The target is a cold shock domain-containing protein from Gammaproteobacteria.

Target sequence: MEDPEYYKGIINTYNHLKGFGFIRREKGKDVFFFFEDFIERNANITIGDTVKFIIEKKPKGPRAFKIEVVSGIDQH

Starting antibody Fv, numbered sequentially along each chain: VH: QVQLVQSGAEVKKPGASVKVSCKAFGYTFTAYYMHWVRQAPGQGLEWVGWIFVINGFTNYAQKFQGRVTMTRDTSISTAYMELSRLRSDDTAVYYCARENKESGELDIWGQGTMVTVSS VL: DIQMTQSPSSVSASVGDRVTIACRASESIDDFLNWYQQRPGKAPQLLIYAASNLHSGVPSRFSGSGSGTDFTLTINSLQPEDFATYYCQQSYDNLYTFGGGTKLEIK

In silico complex, binder last:
């Protein structure tokens, strides 16, 4: 089987109470995610982090899966 | 009050570079994207690119890739756009504009900076 | 890239008229369409966001409608201060594209 296509993006928004957010890409619609879509359990989700992920098209729009942080921002 | 104040007009020769500044007032600078949009005399609006202020990540229109650099200095709430290898068709008013992340509208605009490129 | 086509490129109208300006996207952009007004010698100003929502302080004579590919800006009962150039702009794919503009002139 061929590997899925991975995208890169930035965590644009995250609602900590409801556990969802959006990833901004350089091109294309912002991509919805749930906190459960991260590969690492209990990942620390920070606005501004660069992530890689795969996209699945859903009736309500694209959704990200297998999300991994590629580089984090310093909050110092 | 929320506002964006840009640096003054510039006159440049072909081949030079220009760096325009945009200072933000009255809001949390790092929480927003900053866009640059230009307008040649008598022409429409042309998107140049954006910078995400919190992390410095940028996205440029293809036309400007390789000639434009957008940066920011969060200690003085200022965004910058530098355009290199200027040509006469880069003569334009350059605007900075803040993006509202929800729907992507540009809700606050700077006053514009006229950049004139002439021999 | 998503291309935005405005029509007409210019329109002449009188105070009190109703004016409609069209904007068409080359592919669906849902409701990610914004309208700006630019008066001569001034920076653009936001009028409408997400196709139909009036920005704070914009008079109710302005309205926007549409979704997908076809959008309109309507000005009811045109006022002297409305003579300006109007731009649509898509924010759907993060490669912000403006329409060519529509210049509204006094008749």

All structures and rankings here reflect a computational prediction of the interface, and none is a laboratory measurement.

The heavy-chain change K101L, in CDR-H3, ranks worse than the starting design. The lysine hydrogen bonds to the backbone of target N12, whereas the leucine variant cannot be placed reliably on the target. Losing a long, polar side chain may be the cause, although the uncertain structure cannot confirm this. The starting design remains the current lead.

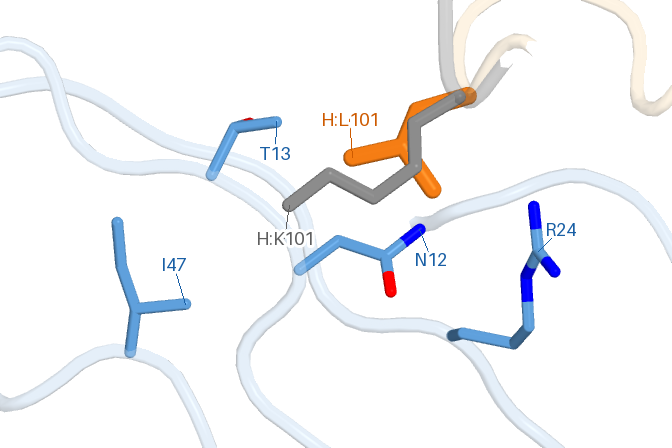
Heavy-chain K101L is shown near target N12, T13, R24 and I47, with the old side chain in gray, the new one in orange and target residues in blue. Dashes in these pictures mark polar contacts in a single prediction; a bond that most other predictions lack is treated as absent in the text.

In CDR-H2, heavy-chain N55V also ranks worse. The asparagine forms a hydrogen bond with the backbone of target G48, which a valine side chain has no polar group to reproduce. That explanation is tentative, since this variant's position on the target is also uncertain.

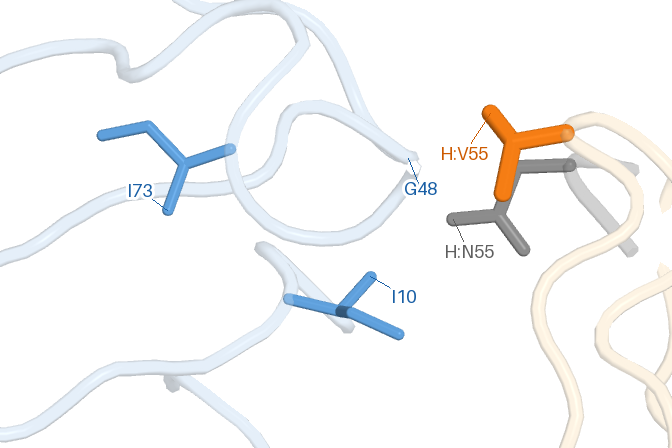
Heavy-chain N55V is shown with target I10, G48 and I73.

Light-chain L95F, in CDR-L3, leaves the ranking about the same and is not kept. The leucine rests against target K27, while the phenylalanine finds no consistent partner. Elsewhere, heavy-chain I54 meets target I47, light-chain E27 forms a salt bridge with target K27, and light-chain F32 settles against target K29. In exchange, heavy-chain W50 and F57 lose their packing against target R24 and I10, respectively, and heavy-chain N59 loses its hydrogen bond to the target E26 backbone. These gains and losses may roughly cancel.

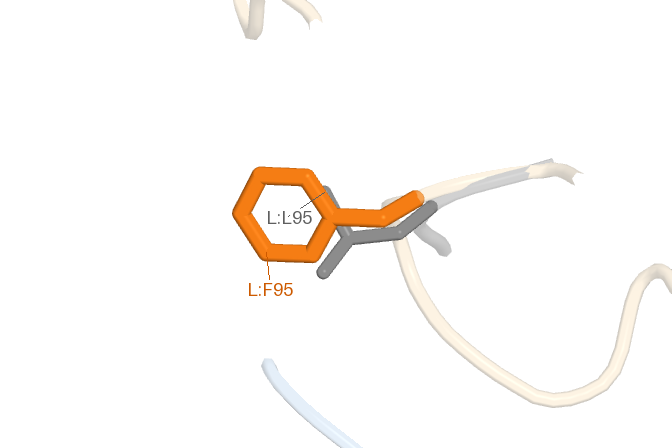
Light-chain L95F is shown with the old binder overlaid on the new pose and no target residue near enough to draw.

The variant carrying heavy-chain Y33R, in CDR-H1, ranks worse than the current lead. The tyrosine hydrogen bonds to target N12 and lies against target R24, but with arginine the prediction yields no dependable arrangement. Replacing an aromatic ring with a positive charge beside the target's own arginine plausibly costs packing and adds repulsion.

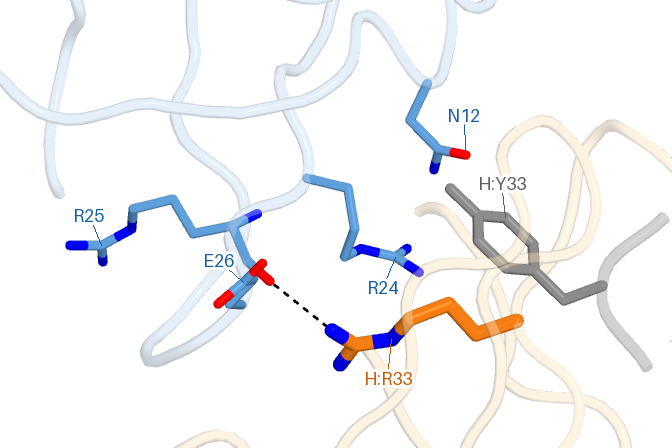
Heavy-chain Y33R is shown with target N12, R24, R25 and E26.

Light-chain D93S, in CDR-L3, ranks better and becomes the current lead. The aspartate contacts target G28, with a hydrogen bond between their backbones, whereas the serine sits against target K27. Heavy-chain I54 gains packing with target I47, light-chain F32 with target K29, and light-chain E27 pairs with target K27. Heavy-chain W50 and N59 release target R24 and E26, respectively. The small serine may let the loop settle more favorably, but much the same rearrangement accompanies light-chain L95F without benefit, so these contacts do not fully explain the gain.

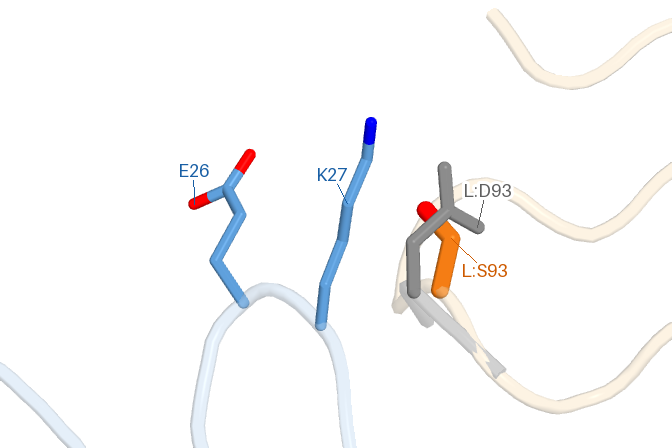
Light-chain D93S is shown near target E26 and K27, with the old binder overlaid on the new pose.

On this new background, heavy-chain N55V again ranks worse. Here the valine is seen lying against target G48, without the hydrogen bond that asparagine makes to its backbone, and heavy-chain K101 gains packing against target N12. The backbone at target G48 appears to be better served by a polar partner than by nonpolar contact alone.

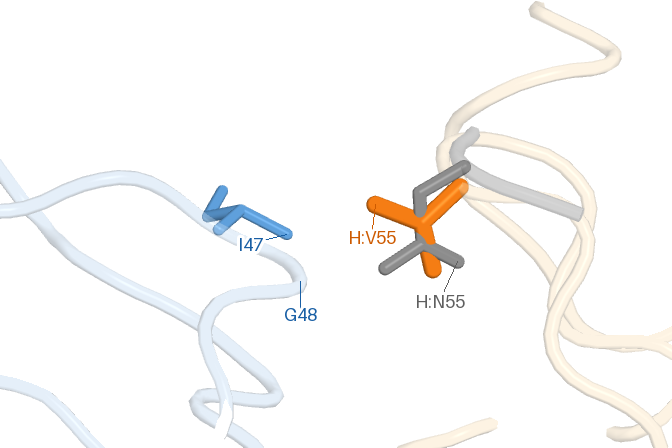
Heavy-chain N55V is shown with target I47 and G48.

With heavy-chain F57M, in CDR-H2, the design ranks better, and the change is carried forward. By this stage the phenylalanine only grazes target I10. Methionine packs against that residue, and heavy-chain W50 now joins it there. A flexible hydrophobic side chain probably fits around the branched isoleucine more readily than a rigid ring does.

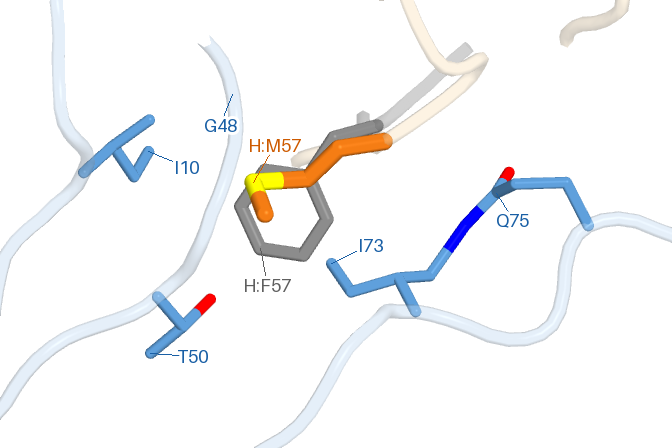
Heavy-chain F57M is shown with target I10, G48, T50, I73 and Q75.

Heavy-chain E99D, in CDR-H3, ranks far worse. Both acids form a salt bridge with target R24, so loss of the charge pair is not the explanation. However, light-chain N94 loses its hydrogen bond to that arginine, while the backbone of heavy-chain K101 gains one. The shorter aspartate may draw target R24 away from the position that suits its other partners.

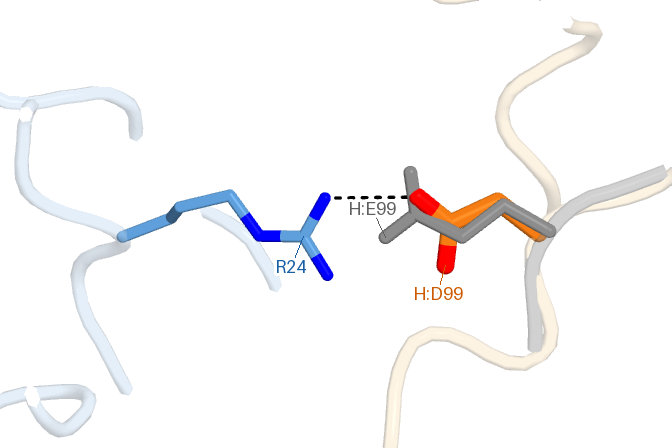
Heavy-chain E99D is shown with target R24.

In the same loop, the heavy-chain K101T variant ranks worse. Threonine makes only marginal contact with target N12, and the lysine's hydrogen bond to that backbone disappears. Although threonine is polar, its short, branched side chain seems to lack the necessary reach.

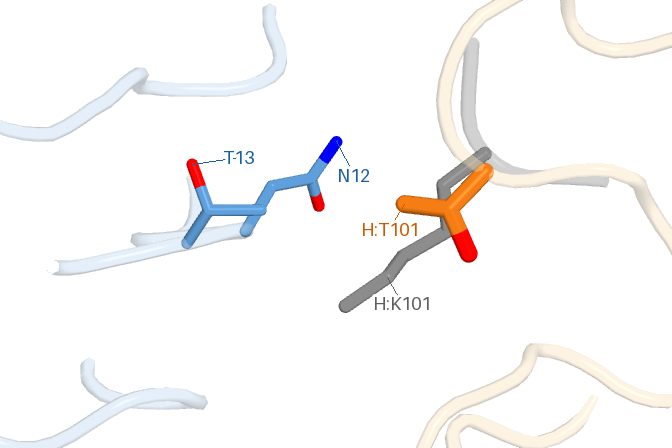
Heavy-chain K101T is shown with target N12 and T13.

Light-chain E27Y, in CDR-L1, ranks far worse than the current lead. The glutamate forms a salt bridge with target K27, whereas the tyrosine has no lasting contact with the target. This suggests that the charge pair matters in the present arrangement and that a neutral aromatic ring cannot stand in for it.

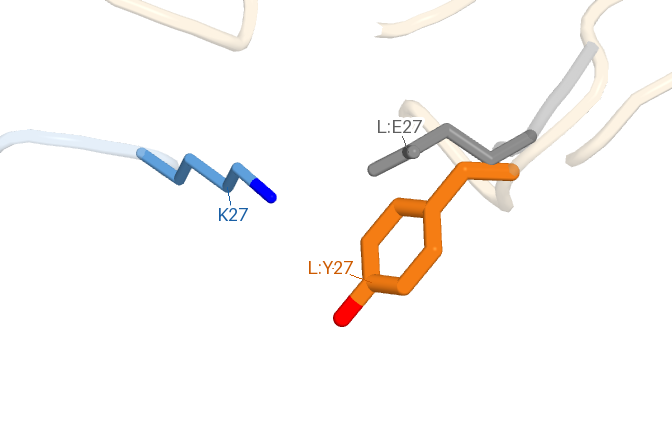
Light-chain E27Y is shown with target K27.

Back in CDR-H3, heavy-chain K101N ranks far worse. Like threonine, asparagine scarcely reaches target N12 and does not keep the hydrogen bond to its backbone. Leucine, threonine and asparagine all lack the length and charged tip of lysine, either of which may matter. The contacts do not explain why asparagine fares especially poorly.

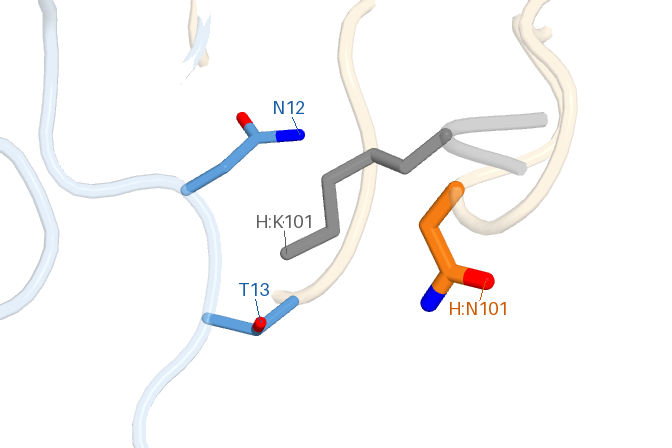
Heavy-chain K101N is shown with target N12 and T13.

The heavy-chain change G104R, also in CDR-H3, ranks better, and this variant takes over as the current lead. Glycine has no stable contact with the target, but arginine forms a salt bridge with target D30 and a hydrogen bond to the backbone of target G28. Heavy-chain K101 also gains packing against target N12 and light-chain Y96 hydrogen bonds to target R24, while light-chain S93 eases away from target K27. The new arginine lies near the like charge of target R24, but the added interactions apparently outweigh any repulsion.

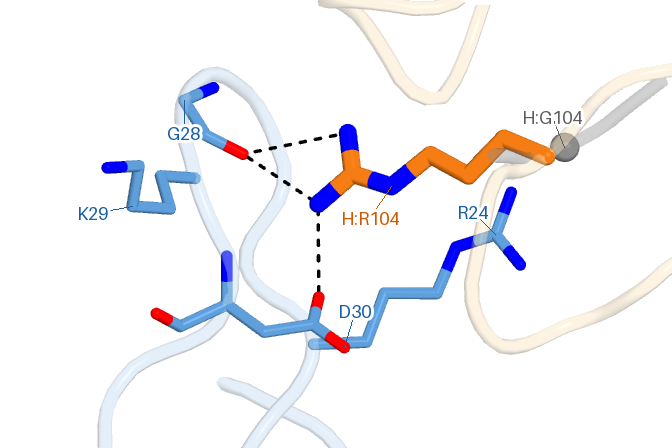
Heavy-chain G104R is shown with target R24, G28, K29 and D30.

Light-chain S93E, in CDR-L3, ranks about level with the current lead, so serine stays. The serine now only brushes target E26 and K27. Glutamate packs against the lysine without forming a salt bridge, and heavy-chain N55 gains packing with target G48. Because an acid is tolerated here, the earlier benefit of light-chain D93S is hard to attribute simply to removing a negative charge.

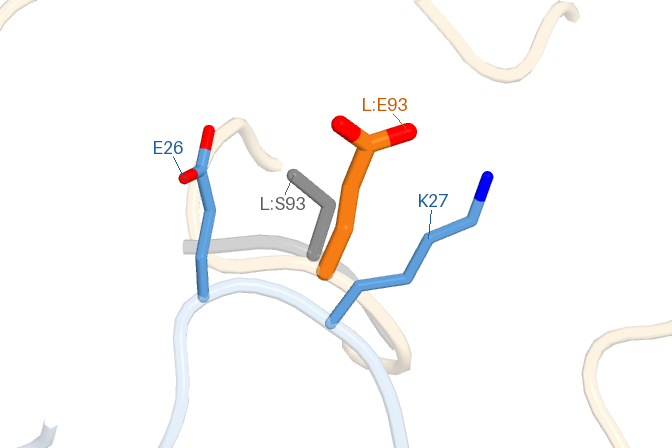
Light-chain S93E is shown with target E26 and K27.

With heavy-chain R104L, in CDR-H3, the design ranks far worse. Leucine makes only glancing contact with target R24 and gives up the arginine's bonds to target D30 and G28. Heavy-chain K101 also loses its packing and hydrogen bond at target N12. New contacts of heavy-chain N55 with target I73 and light-chain S93 with target K27 evidently do not compensate. The value of arginine therefore seems to lie in its reach, charge and hydrogen bonding more than in bulk.

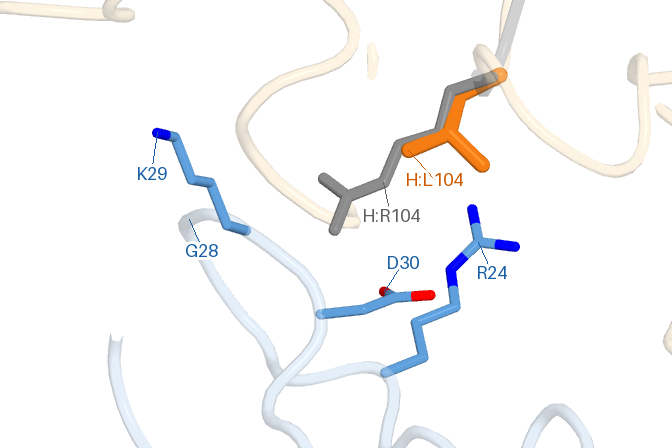
Heavy-chain R104L is shown with target R24, G28, K29 and D30.

The ranking is essentially unchanged by heavy-chain F52M, in CDR-H2, and phenylalanine is retained. The ring lies against target I10, I47 and G48. Methionine keeps the contacts with target I10 and G48, but both it and heavy-chain I54 lose target I47. This position appears to accept either hydrophobic side chain, perhaps because covering target I10 matters more than covering target I47.

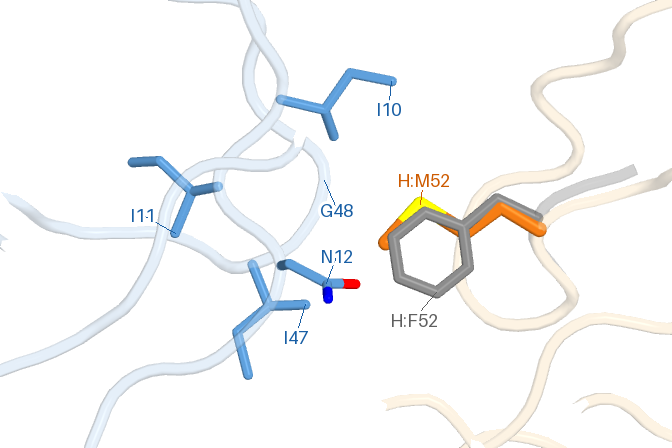
Heavy-chain F52M is shown with target I10, I11, N12, I47 and G48.

The best design overall combines light-chain D93S with heavy-chain F57M and G104R. It ranks far better than the starting design, and its interface is predicted with confidence.

Final sequence: VH: QVQLVQSGAEVKKPGASVKVSCKAFGYTFTAYYMHWVRQAPGQGLEWVGWIFVINGMTNYAQKFQGRVTMTRDTSISTAYMELSRLRSDDTAVYYCARENKESRELDIWGQGTMVTVSS VL: DIQMTQSPSSVSASVGDRVTIACRASESIDDFLNWYQQRPGKAPQLLIYAASNLHSGVPSRFSGSGSGTDFTLTINSLQPEDFATYYCQQSYSNLYTFGGGTKLEIK

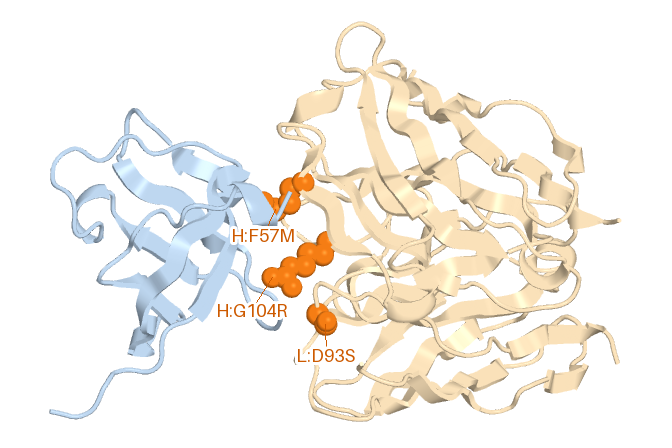
The whole final complex is shown with the target in pale blue, the binder in pale orange and the side chains that differ from the start as orange spheres.

Against this target, the predictions favor hydrophobic packing around target I10 together with well-placed charges along the stretch from target R24 to D30. CDR-H2 supplies the packing through heavy-chain W50, a phenylalanine or methionine at position 52, and methionine in preference to phenylalanine at position 57. The charged stretch is best met by long side chains of opposite charge: heavy-chain E99 for target R24, heavy-chain R104 for target D30, and light-chain E27 for target K27.

The favored hydrogen bonds come from heavy-chain Y33 and K101 at target N12 and from heavy-chain N55 at the target G48 backbone. Light-chain N94 and Y96 also bond to target R24 in the final structure, although no variant tests them directly. At light-chain position 93, serine is preferred to aspartate, and glutamate does about as well as serine.

The predictions disfavor shortening heavy-chain E99 or K101, placing nonpolar residues at heavy-chain positions 55, 101 or 104, exchanging heavy-chain Y33 for arginine, and replacing light-chain E27 with tyrosine. At the polar sites, a side chain appears to need suitable length as well as suitable chemistry.